Interviewer: The target is the transcriptional regulator FixK from Bacillota, or possibly one domain of it: MMSILAQKSLLLSSKIRHISKRTTREKLLSYLYEQASASQSTQFIIPFNRQELADYLCVDRSAMSNELSKLQQEGILSFHKSAFKLIEYKQHKN

The starting antibody Fv, numbered sequentially along each chain, is: VH: EVQLVESGGGLVQPGGSLRLSCAASGFSVSTHVMHWVRQAPGKGLEWVASIIVRDGLISYADSVKGRFTISADTSKNTAYLQMNSLRAEDTAVYYCARLRPGDSDSSSLSLVFAYWGQGTLVTVSS VL: DIQMTQSPSSLSASVGDRVTITCRASQSIGDDLAWYQQKPGKAPKLLIYSASTLQSGVPSRFSGSRSGTDFTLTISSLQPEDFATYYCQQDYNTIPYTFGQGTKVEIK

Computed backbone of the complex, before any changes:
Amino acid sequence: MMSILAQKSLLLSSKIRHISKRTTREKLLSYLYEQASASQSTQFIIPFNRQELADYLCVDRSAMSNELSKLQQEGILSFHKSAFKLIEYKQHKN
Amino acid sequence: EVQLVESGGGLVQPGGSLRLSCAASGFSVSTHVMHWVRQAPGKGLEWVASIIVRDGLISYADSVKGRFTISADTSKNTAYLQMNSLRAEDTAVYYCARLRPGDSDSSSLSLVFAYWGQGTLVTVSS
Amino acid sequence: DIQMTQSPSSLSASVGDRVTITCRASQSIGDDLAWYQQKPGKAPKLLIYSASTLQSGVPSRFSGSRSGTDFTLTISSLQPEDFATYYCQQDYNTIPYTFGQGTKVEIK
């Protein structure tokens, strides 16, 4: 049984992990792979539109959109609206 | 344009090792996912390993996990597959591959291989 | 793992024939299927992705379709350069990617 304070602490802790990354790319990938882990799937729909995601990650919206396009061109992910498919991995960065 | 060239294949005894190289041109490996796919003689294709080079995120097929190591050297624009403890069933042509660029106009999500090298043959035999 | 089962394993056809190759997925994969052509001694060449979308530069005689978990590659009028082995590949799960065992199209 989780209290409202415990839930808010978990959400804040997750947000801090994402925004502590240096680059827009790092923030995006950290968030997206966390969503994949939570959904136990590399295909998922996020609960944000682009503006909401940019606000959540504390990044510039247009820079984030440019980075998403680059990630797709690089073959790391494919996306449409709020739907994402990622290249899966099973070993974390050492 | 985009070109992938594999090298390092050859004849090796069971239990031996080889390192395969995939020299890339027309793009930077540092901002791409590099893949190895193999094909045993007269057989189909089998995905082997992938590396998201910039982020250091790696995946292996169960059949090679613990024996093969994928890596990249961004200064040489080259991906590698170190193959240890080789078995007869590892005999195959090994291809380096890269995905087609994404298309934001499609509602269908795809992660499929549009770029392949010519392959390098690895033969594991006594 | 998602298994991809192709049929037939081989077929013989004449130039001009309509050729149909099928691929069945062991589970629902939506439209997450690609078709590749491979000639002896060459790397695979992507023909179709997302079940029915032609890759750039691929002749329009190639088409793909889906019915449930059954996928079809059709060559409307077989040409001499189309004698090859064809593979399907699912990209619903990328670990592992899985391929069909191939269908060899031979000259009659």

Designer: All structures and binding effects here come from computation rather than measurement.

Interviewer: Is heavy-chain serine 110 to aspartate, with leucine 111 to serine, a downgrade?

Designer: Yes, a large predicted downgrade, so the start remains the parent. Ser110 only grazes the target, but Leu111 packs against target Leu77, Lys85, Leu86 and Ile87. The variant has no reliable pose, perhaps because serine cannot cover that largely hydrophobic patch.

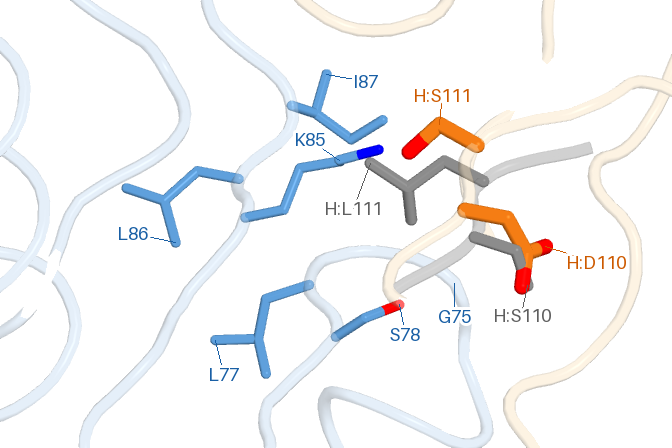
Heavy-chain Asp110 and Ser111 near target Leu77, Lys85 and Ile87, with old side chains gray, new ones orange and target residues blue. The close-ups each come from a single predicted structure, whose polar contacts are dashed; the text counts only contacts that most of the models share.

Interviewer: Does heavy-chain serine 107 to tryptophan, with leucine 111 to arginine, lose affinity?

Designer: Yes, predicted affinity falls, and the parent stays. Ser107's contact with target His80 and Leu111's packing give way to an uncertain pose. Arginine may be unwelcome beside target Lys85, though tryptophan's bulk could also matter.

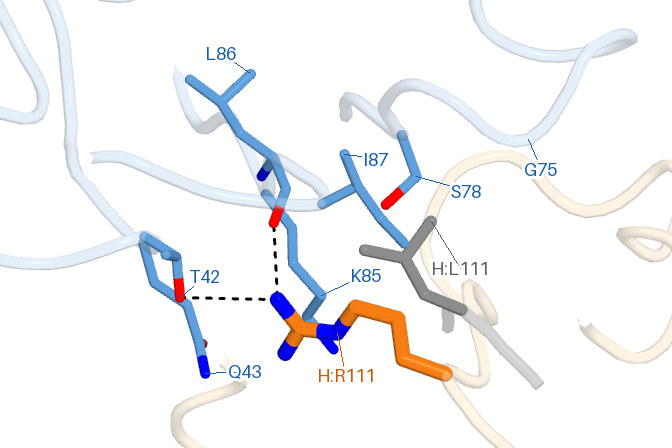
Heavy-chain Arg111 with target Lys85, Leu86 and Ile87.

Interviewer: How would binding shift with heavy-chain serine 107 to proline and light-chain isoleucine 95 to asparagine?

Designer: It would probably strengthen, and this becomes the parent. Pro107 still touches target His80 and may stiffen the CDR-H3 loop. Asn95 keeps target Glu88 but gives up Tyr89 and Lys90, so contacts alone don't explain the gain.

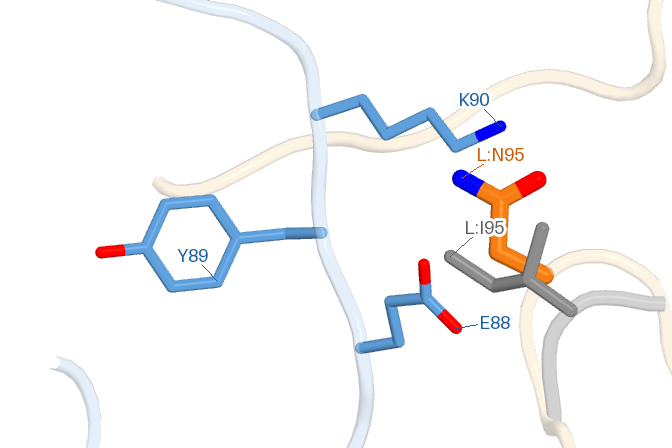
Light-chain isoleucine 95 to asparagine, with target Glu88, Tyr89 and Lys90.

Interviewer: Would heavy-chain leucine 57 to tyrosine, with light-chain aspartate 91 to glutamate, help engagement?

Designer: No, it should hinder it badly, so neither is kept. In the parent, Leu57 rests on target Tyr89, and Asp91 holds target Lys85 by a salt bridge and a backbone hydrogen bond. No dependable pose emerges; either larger side chain might disturb a close fit.

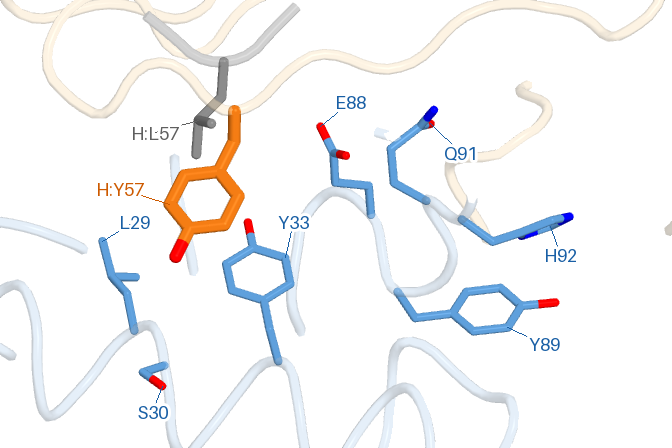
Heavy-chain Tyr57 with target Leu29, Tyr33 and Tyr89.

Interviewer: What is the expected effect of heavy-chain glycine 56 to histidine with serine 104 to glycine?

Designer: Essentially none, and the parent stays. Position 56 makes no steady contact either way. Gly104 loosens the packing on target Phe79, while heavy-chain Tyr60 picks up target His92.

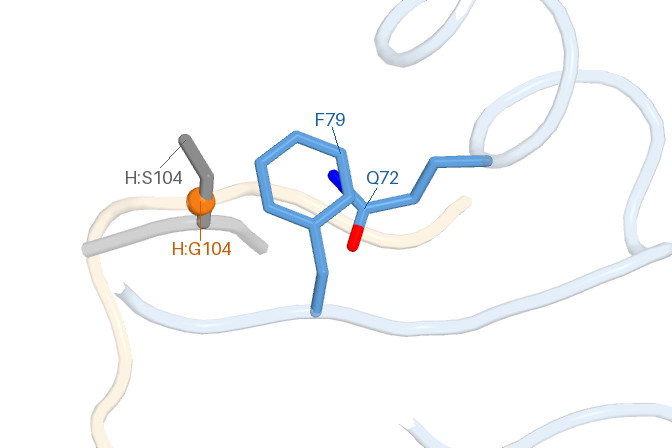
Heavy-chain serine 104 to glycine, with target Gln72 and Phe79.

Interviewer: Is heavy-chain leucine 57 to isoleucine, with light-chain tyrosine 92 to phenylalanine, a step down?

Designer: No, a predicted lateral move, which isn't adopted. Ile57 still meets target Tyr89, and Phe92 packs on target Gln43, which Tyr92 only brushes in this parent. Heavy-chain Leu99 loses target Ile87. Similar size and hydrophobicity probably make both substitutions tolerable.

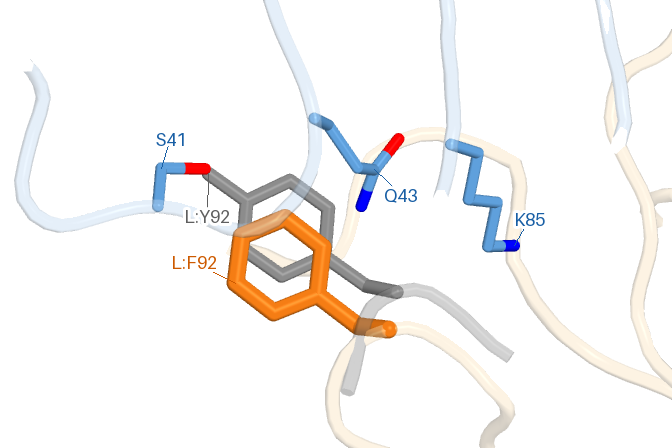
Light-chain Phe92 with target Ser41, Gln43 and Lys85.

Interviewer: Does light-chain asparagine 95 to isoleucine, with tyrosine 97 to phenylalanine, cost affinity?

Designer: Yes, modelled affinity drops, so Asn95 and Tyr97 stay. Position 95 still touches target Glu88, position 97 still skims target Ile87, and light-chain Thr94 even gains a hydrogen bond to target Leu86's backbone. These contacts leave the drop unexplained.

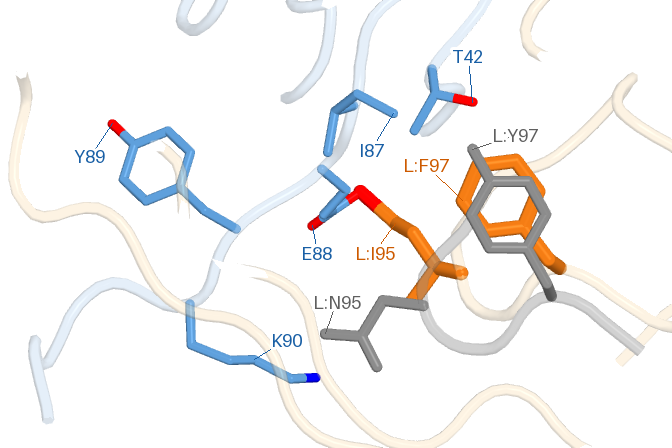
Light-chain Ile95 and Phe97 with target Ile87, Glu88 and Tyr89.

Interviewer: What happens to binding with heavy-chain isoleucine 52 to serine and light-chain aspartate 31 to asparagine?

Designer: It would likely strengthen, giving a new parent. Ser52 largely releases target Ile76, and position 31 has no steady contact before or after. Heavy-chain Asp55 and Leu57 now reach target Leu29 and Tyr33 respectively, so the smaller serine may let CDR-H2 settle closer. That comes despite Asp55 nearing the like-charged target Glu74 and heavy-chain Leu99 losing target Ile87.

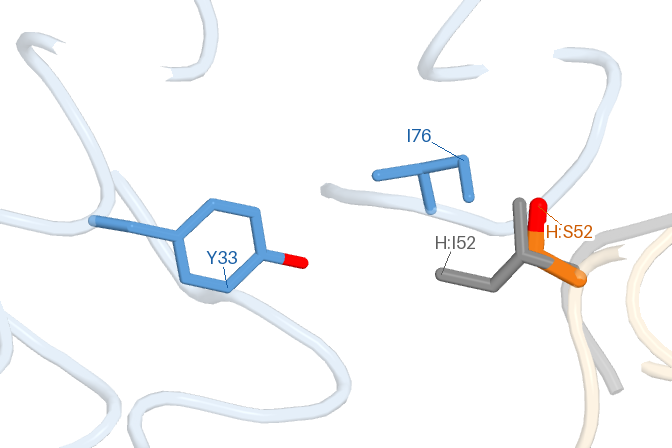
Heavy-chain isoleucine 52 to serine, with target Tyr33 and Ile76.

Interviewer: Would you expect heavy-chain histidine 32 to tyrosine, with light-chain aspartate 32 to threonine, to help?

Designer: No, it should hinder engagement severely, and both are dropped. His32 packs on target Glu74, while Asp32 hydrogen-bonds to target Gln43 and pairs with Lys85. The variant's placement is uncertain. Neutral threonine cannot form that salt bridge, though tyrosine may share the blame.

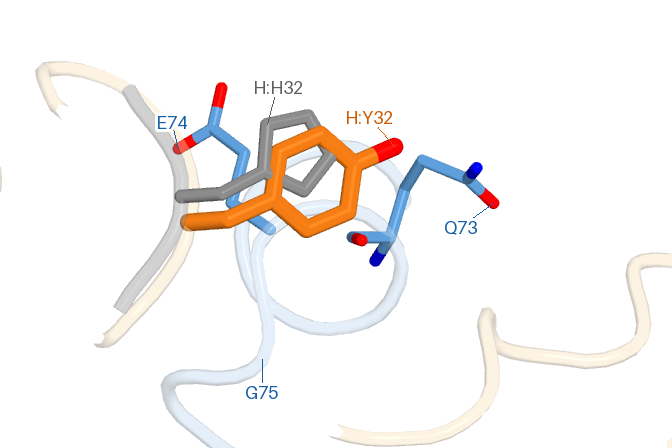
Heavy-chain Tyr32, overlaid on the parent's pose, with target Gln73, Glu74 and Gly75.

Interviewer: Briefly, what should heavy-chain serine 106 to threonine, with leucine 111 to tyrosine, do?

Designer: It is expected to diminish binding sharply, so the parent stands. Ser106 makes a backbone hydrogen bond with target His80, and Leu111 sits between target Leu77 and Ile87. No convincing pose remains, possibly because tyrosine is too large and polar there.

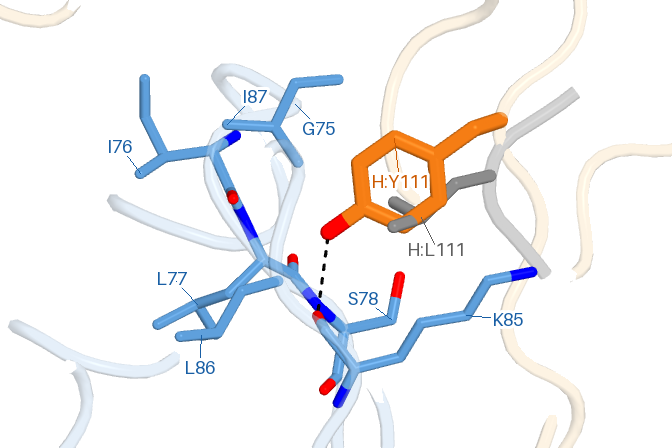
Heavy-chain Tyr111 with target Leu77, Lys85 and Ile87.

Interviewer: Is heavy-chain methionine 34 to valine, with serine 104 to glycine, a downgrade?

Designer: No, a predicted upgrade, and both carry forward. Position 34 has no steady target contact either way. Gly104 brushes target Gln72, as serine did, plus Phe79 and His80, while light-chain Thr94 loses target Ile87. Glycine brought no gain in its earlier pairing, so valine may help indirectly, but the contacts don't say.

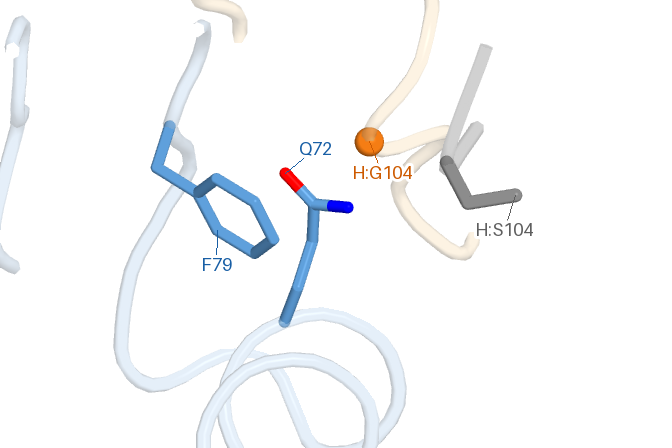
Heavy-chain serine 104 to glycine, with target Gln72 and Phe79.

Interviewer: Does heavy-chain glycine 102 to leucine, with leucine 111 to glutamate, lose affinity?

Designer: Yes, a large loss is predicted, and neither stays. Gly102 lightly touches target Gln72 and Gln73, and the variant cannot be placed reliably. Burying a charge against target Leu77 and Ile87 is probably costly. Serine, arginine, tyrosine and glutamate at 111 all point to a preference for leucine, although each came with another substitution.

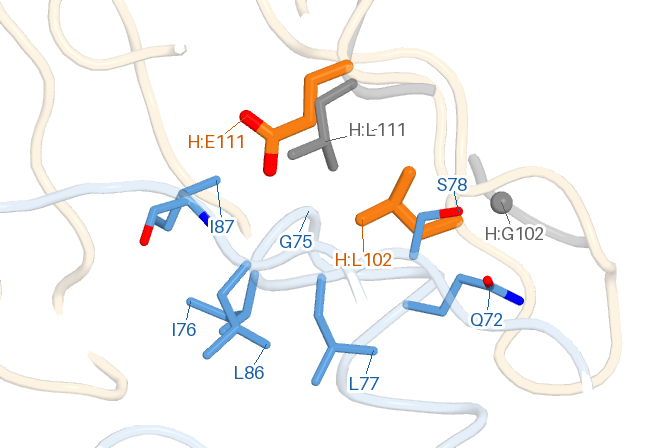
Heavy-chain Leu102 and Glu111, overlaid on the parent's pose, with target Gln72, Leu77 and Ile87.

Interviewer: How would binding respond to heavy-chain glycine 104 to alanine and light-chain aspartate 91 to glycine?

Designer: It would likely weaken greatly, so the parent holds. Ala104 loses glycine's faint contacts. Gly91 keeps the backbone hydrogen bond to target Lys85 but not the salt bridge. The pose shifts, heavy-chain Leu111 leaves target Ile87, and light-chain Asp32 and Tyr92 lose their hydrogen bonds to target Gln43. With the glutamate round, this suggests position 91 needs both aspartate's charge and its length.

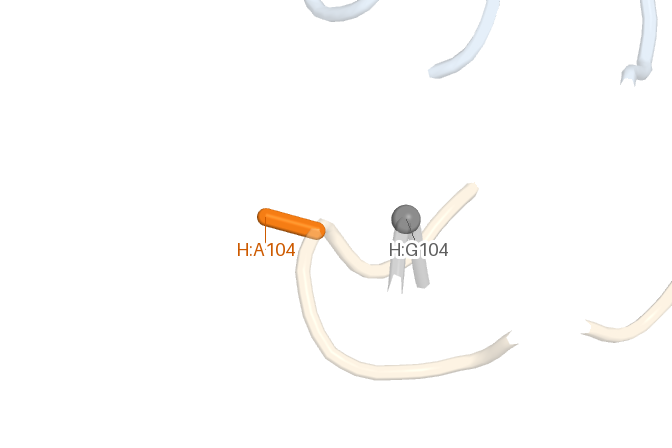
Heavy-chain glycine 104 to alanine, with the parent overlaid on the new pose and no target residue near enough to draw.

Interviewer: Would heavy-chain leucine 57 to lysine, with leucine 109 to tryptophan, aid engagement?

Designer: No, it should hinder it greatly, and both leucines stay. Leu57 lies against target Tyr33, Ile76 and Tyr89. Leu109 nestles among target Ser78 to His80 and Ala83 to Lys85, with a backbone hydrogen bond to Lys85. The variant has no trustworthy pose; lysine may be too polar for its site, or tryptophan too bulky.

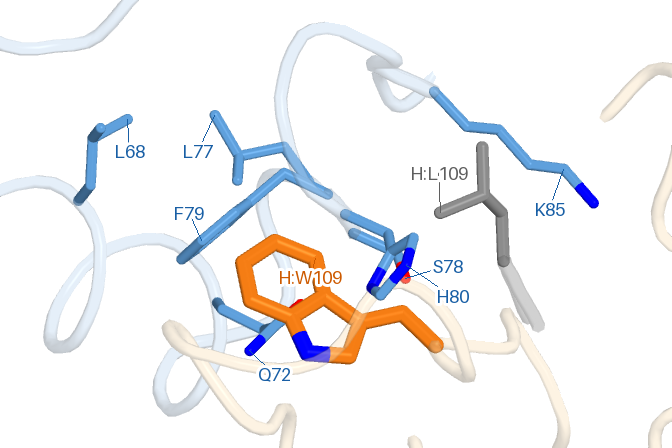
Heavy-chain Trp109, overlaid on the parent's pose, with target Ser78, Phe79, His80 and Lys85.

Interviewer: What is expected from heavy-chain valine 53 to aspartate with glycine 104 to serine?

Designer: No real effect is expected, so the parent stays. Asp53 forms a salt bridge with target Lys93, where valine had no steady contact. Ser104 packs on target Phe79 and gains a backbone hydrogen bond with His80, while heavy-chain Ser110 loses one with target Ser78. Added contacts need not improve the prediction.

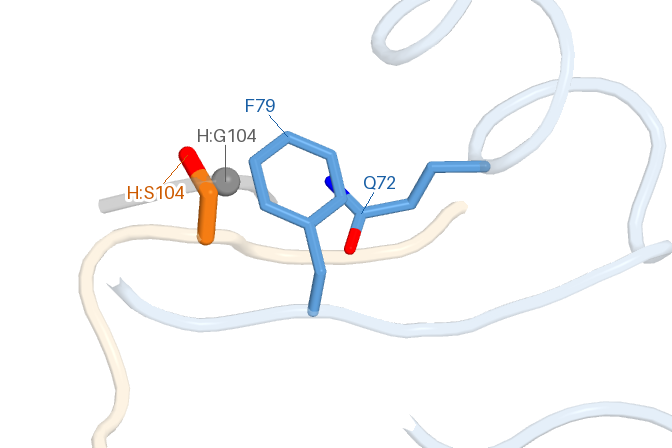
Heavy-chain glycine 104 to serine, with target Gln72 and Phe79.

Interviewer: Should heavy-chain serine 106 to lysine, with light-chain asparagine 93 to aspartate, count as a downgrade?

Designer: Yes, a large predicted downgrade, and neither is kept. Ser106's backbone bond with target His80 and Asn93's slight contact with target Glu88 give way to an unresolved pose. Aspartate may repel Glu88, or position 106 may lack room for anything beyond serine.

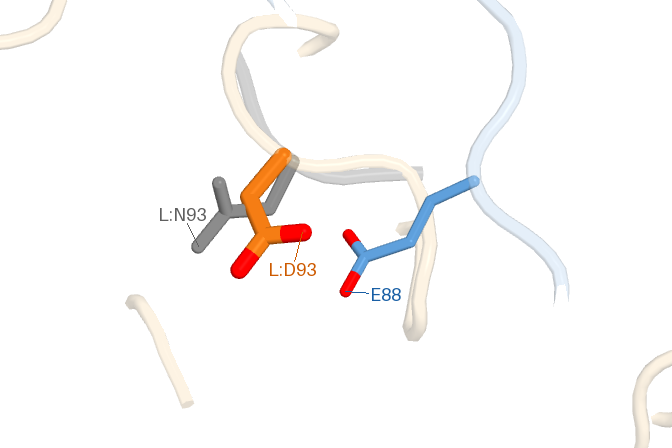
Light-chain Asp93, overlaid on the parent's pose, with target Glu88.

Interviewer: Which design comes out best overall?

Designer: The parent from round eleven, predicted to bind far better than the start. It carries heavy-chain Val34, Ser52, Gly104 and Pro107, and light-chain Asn31 and Asn95: VH: EVQLVESGGGLVQPGGSLRLSCAASGFSVSTHVVHWVRQAPGKGLEWVASISVRDGLISYADSVKGRFTISADTSKNTAYLQMNSLRAEDTAVYYCARLRPGDGDSPSLSLVFAYWGQGTLVTVSS VL: DIQMTQSPSSLSASVGDRVTITCRASQSIGNDLAWYQQKPGKAPKLLIYSASTLQSGVPSRFSGSRSGTDFTLTISSLQPEDFATYYCQQDYNTNPYTFGQGTKVEIK

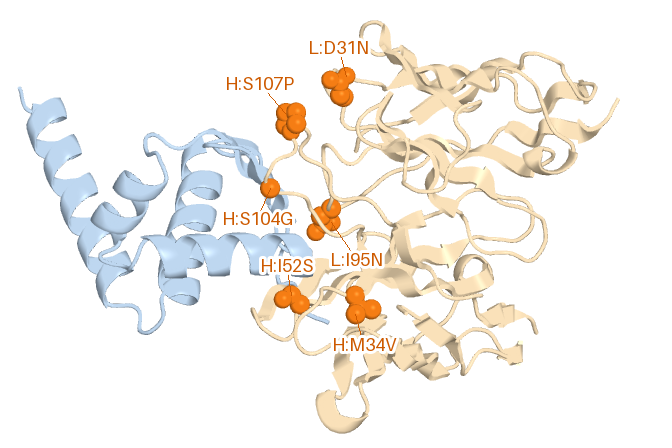
The final complex, with the target pale blue, the binder pale orange and side chains that differ from the start as orange spheres.

Interviewer: What does this target want from a binder?

Designer: The predictions favor medium-sized aliphatic side chains at heavy-chain 109 and 111, against the target strands spanning Leu77 to Lys85 and nearby Ile87, and at heavy-chain 57, against target Tyr33, Ile76 and Tyr89. They favor light-chain aspartates at 32 and 91 pairing with target Lys85, and keep heavy-chain His32 by target Glu74, Asp55 by target Arg25 and Ser106 by target His80.

The gains come around that core, with compact residues such as heavy-chain Ser52 and Pro107 and light-chain Asn95. Because substitutions came in pairs, individual credit is inferred. The predictions argue against charged, small polar or bulky aromatic replacements for the three leucines, and against removing or lengthening the aspartates that hold target Lys85.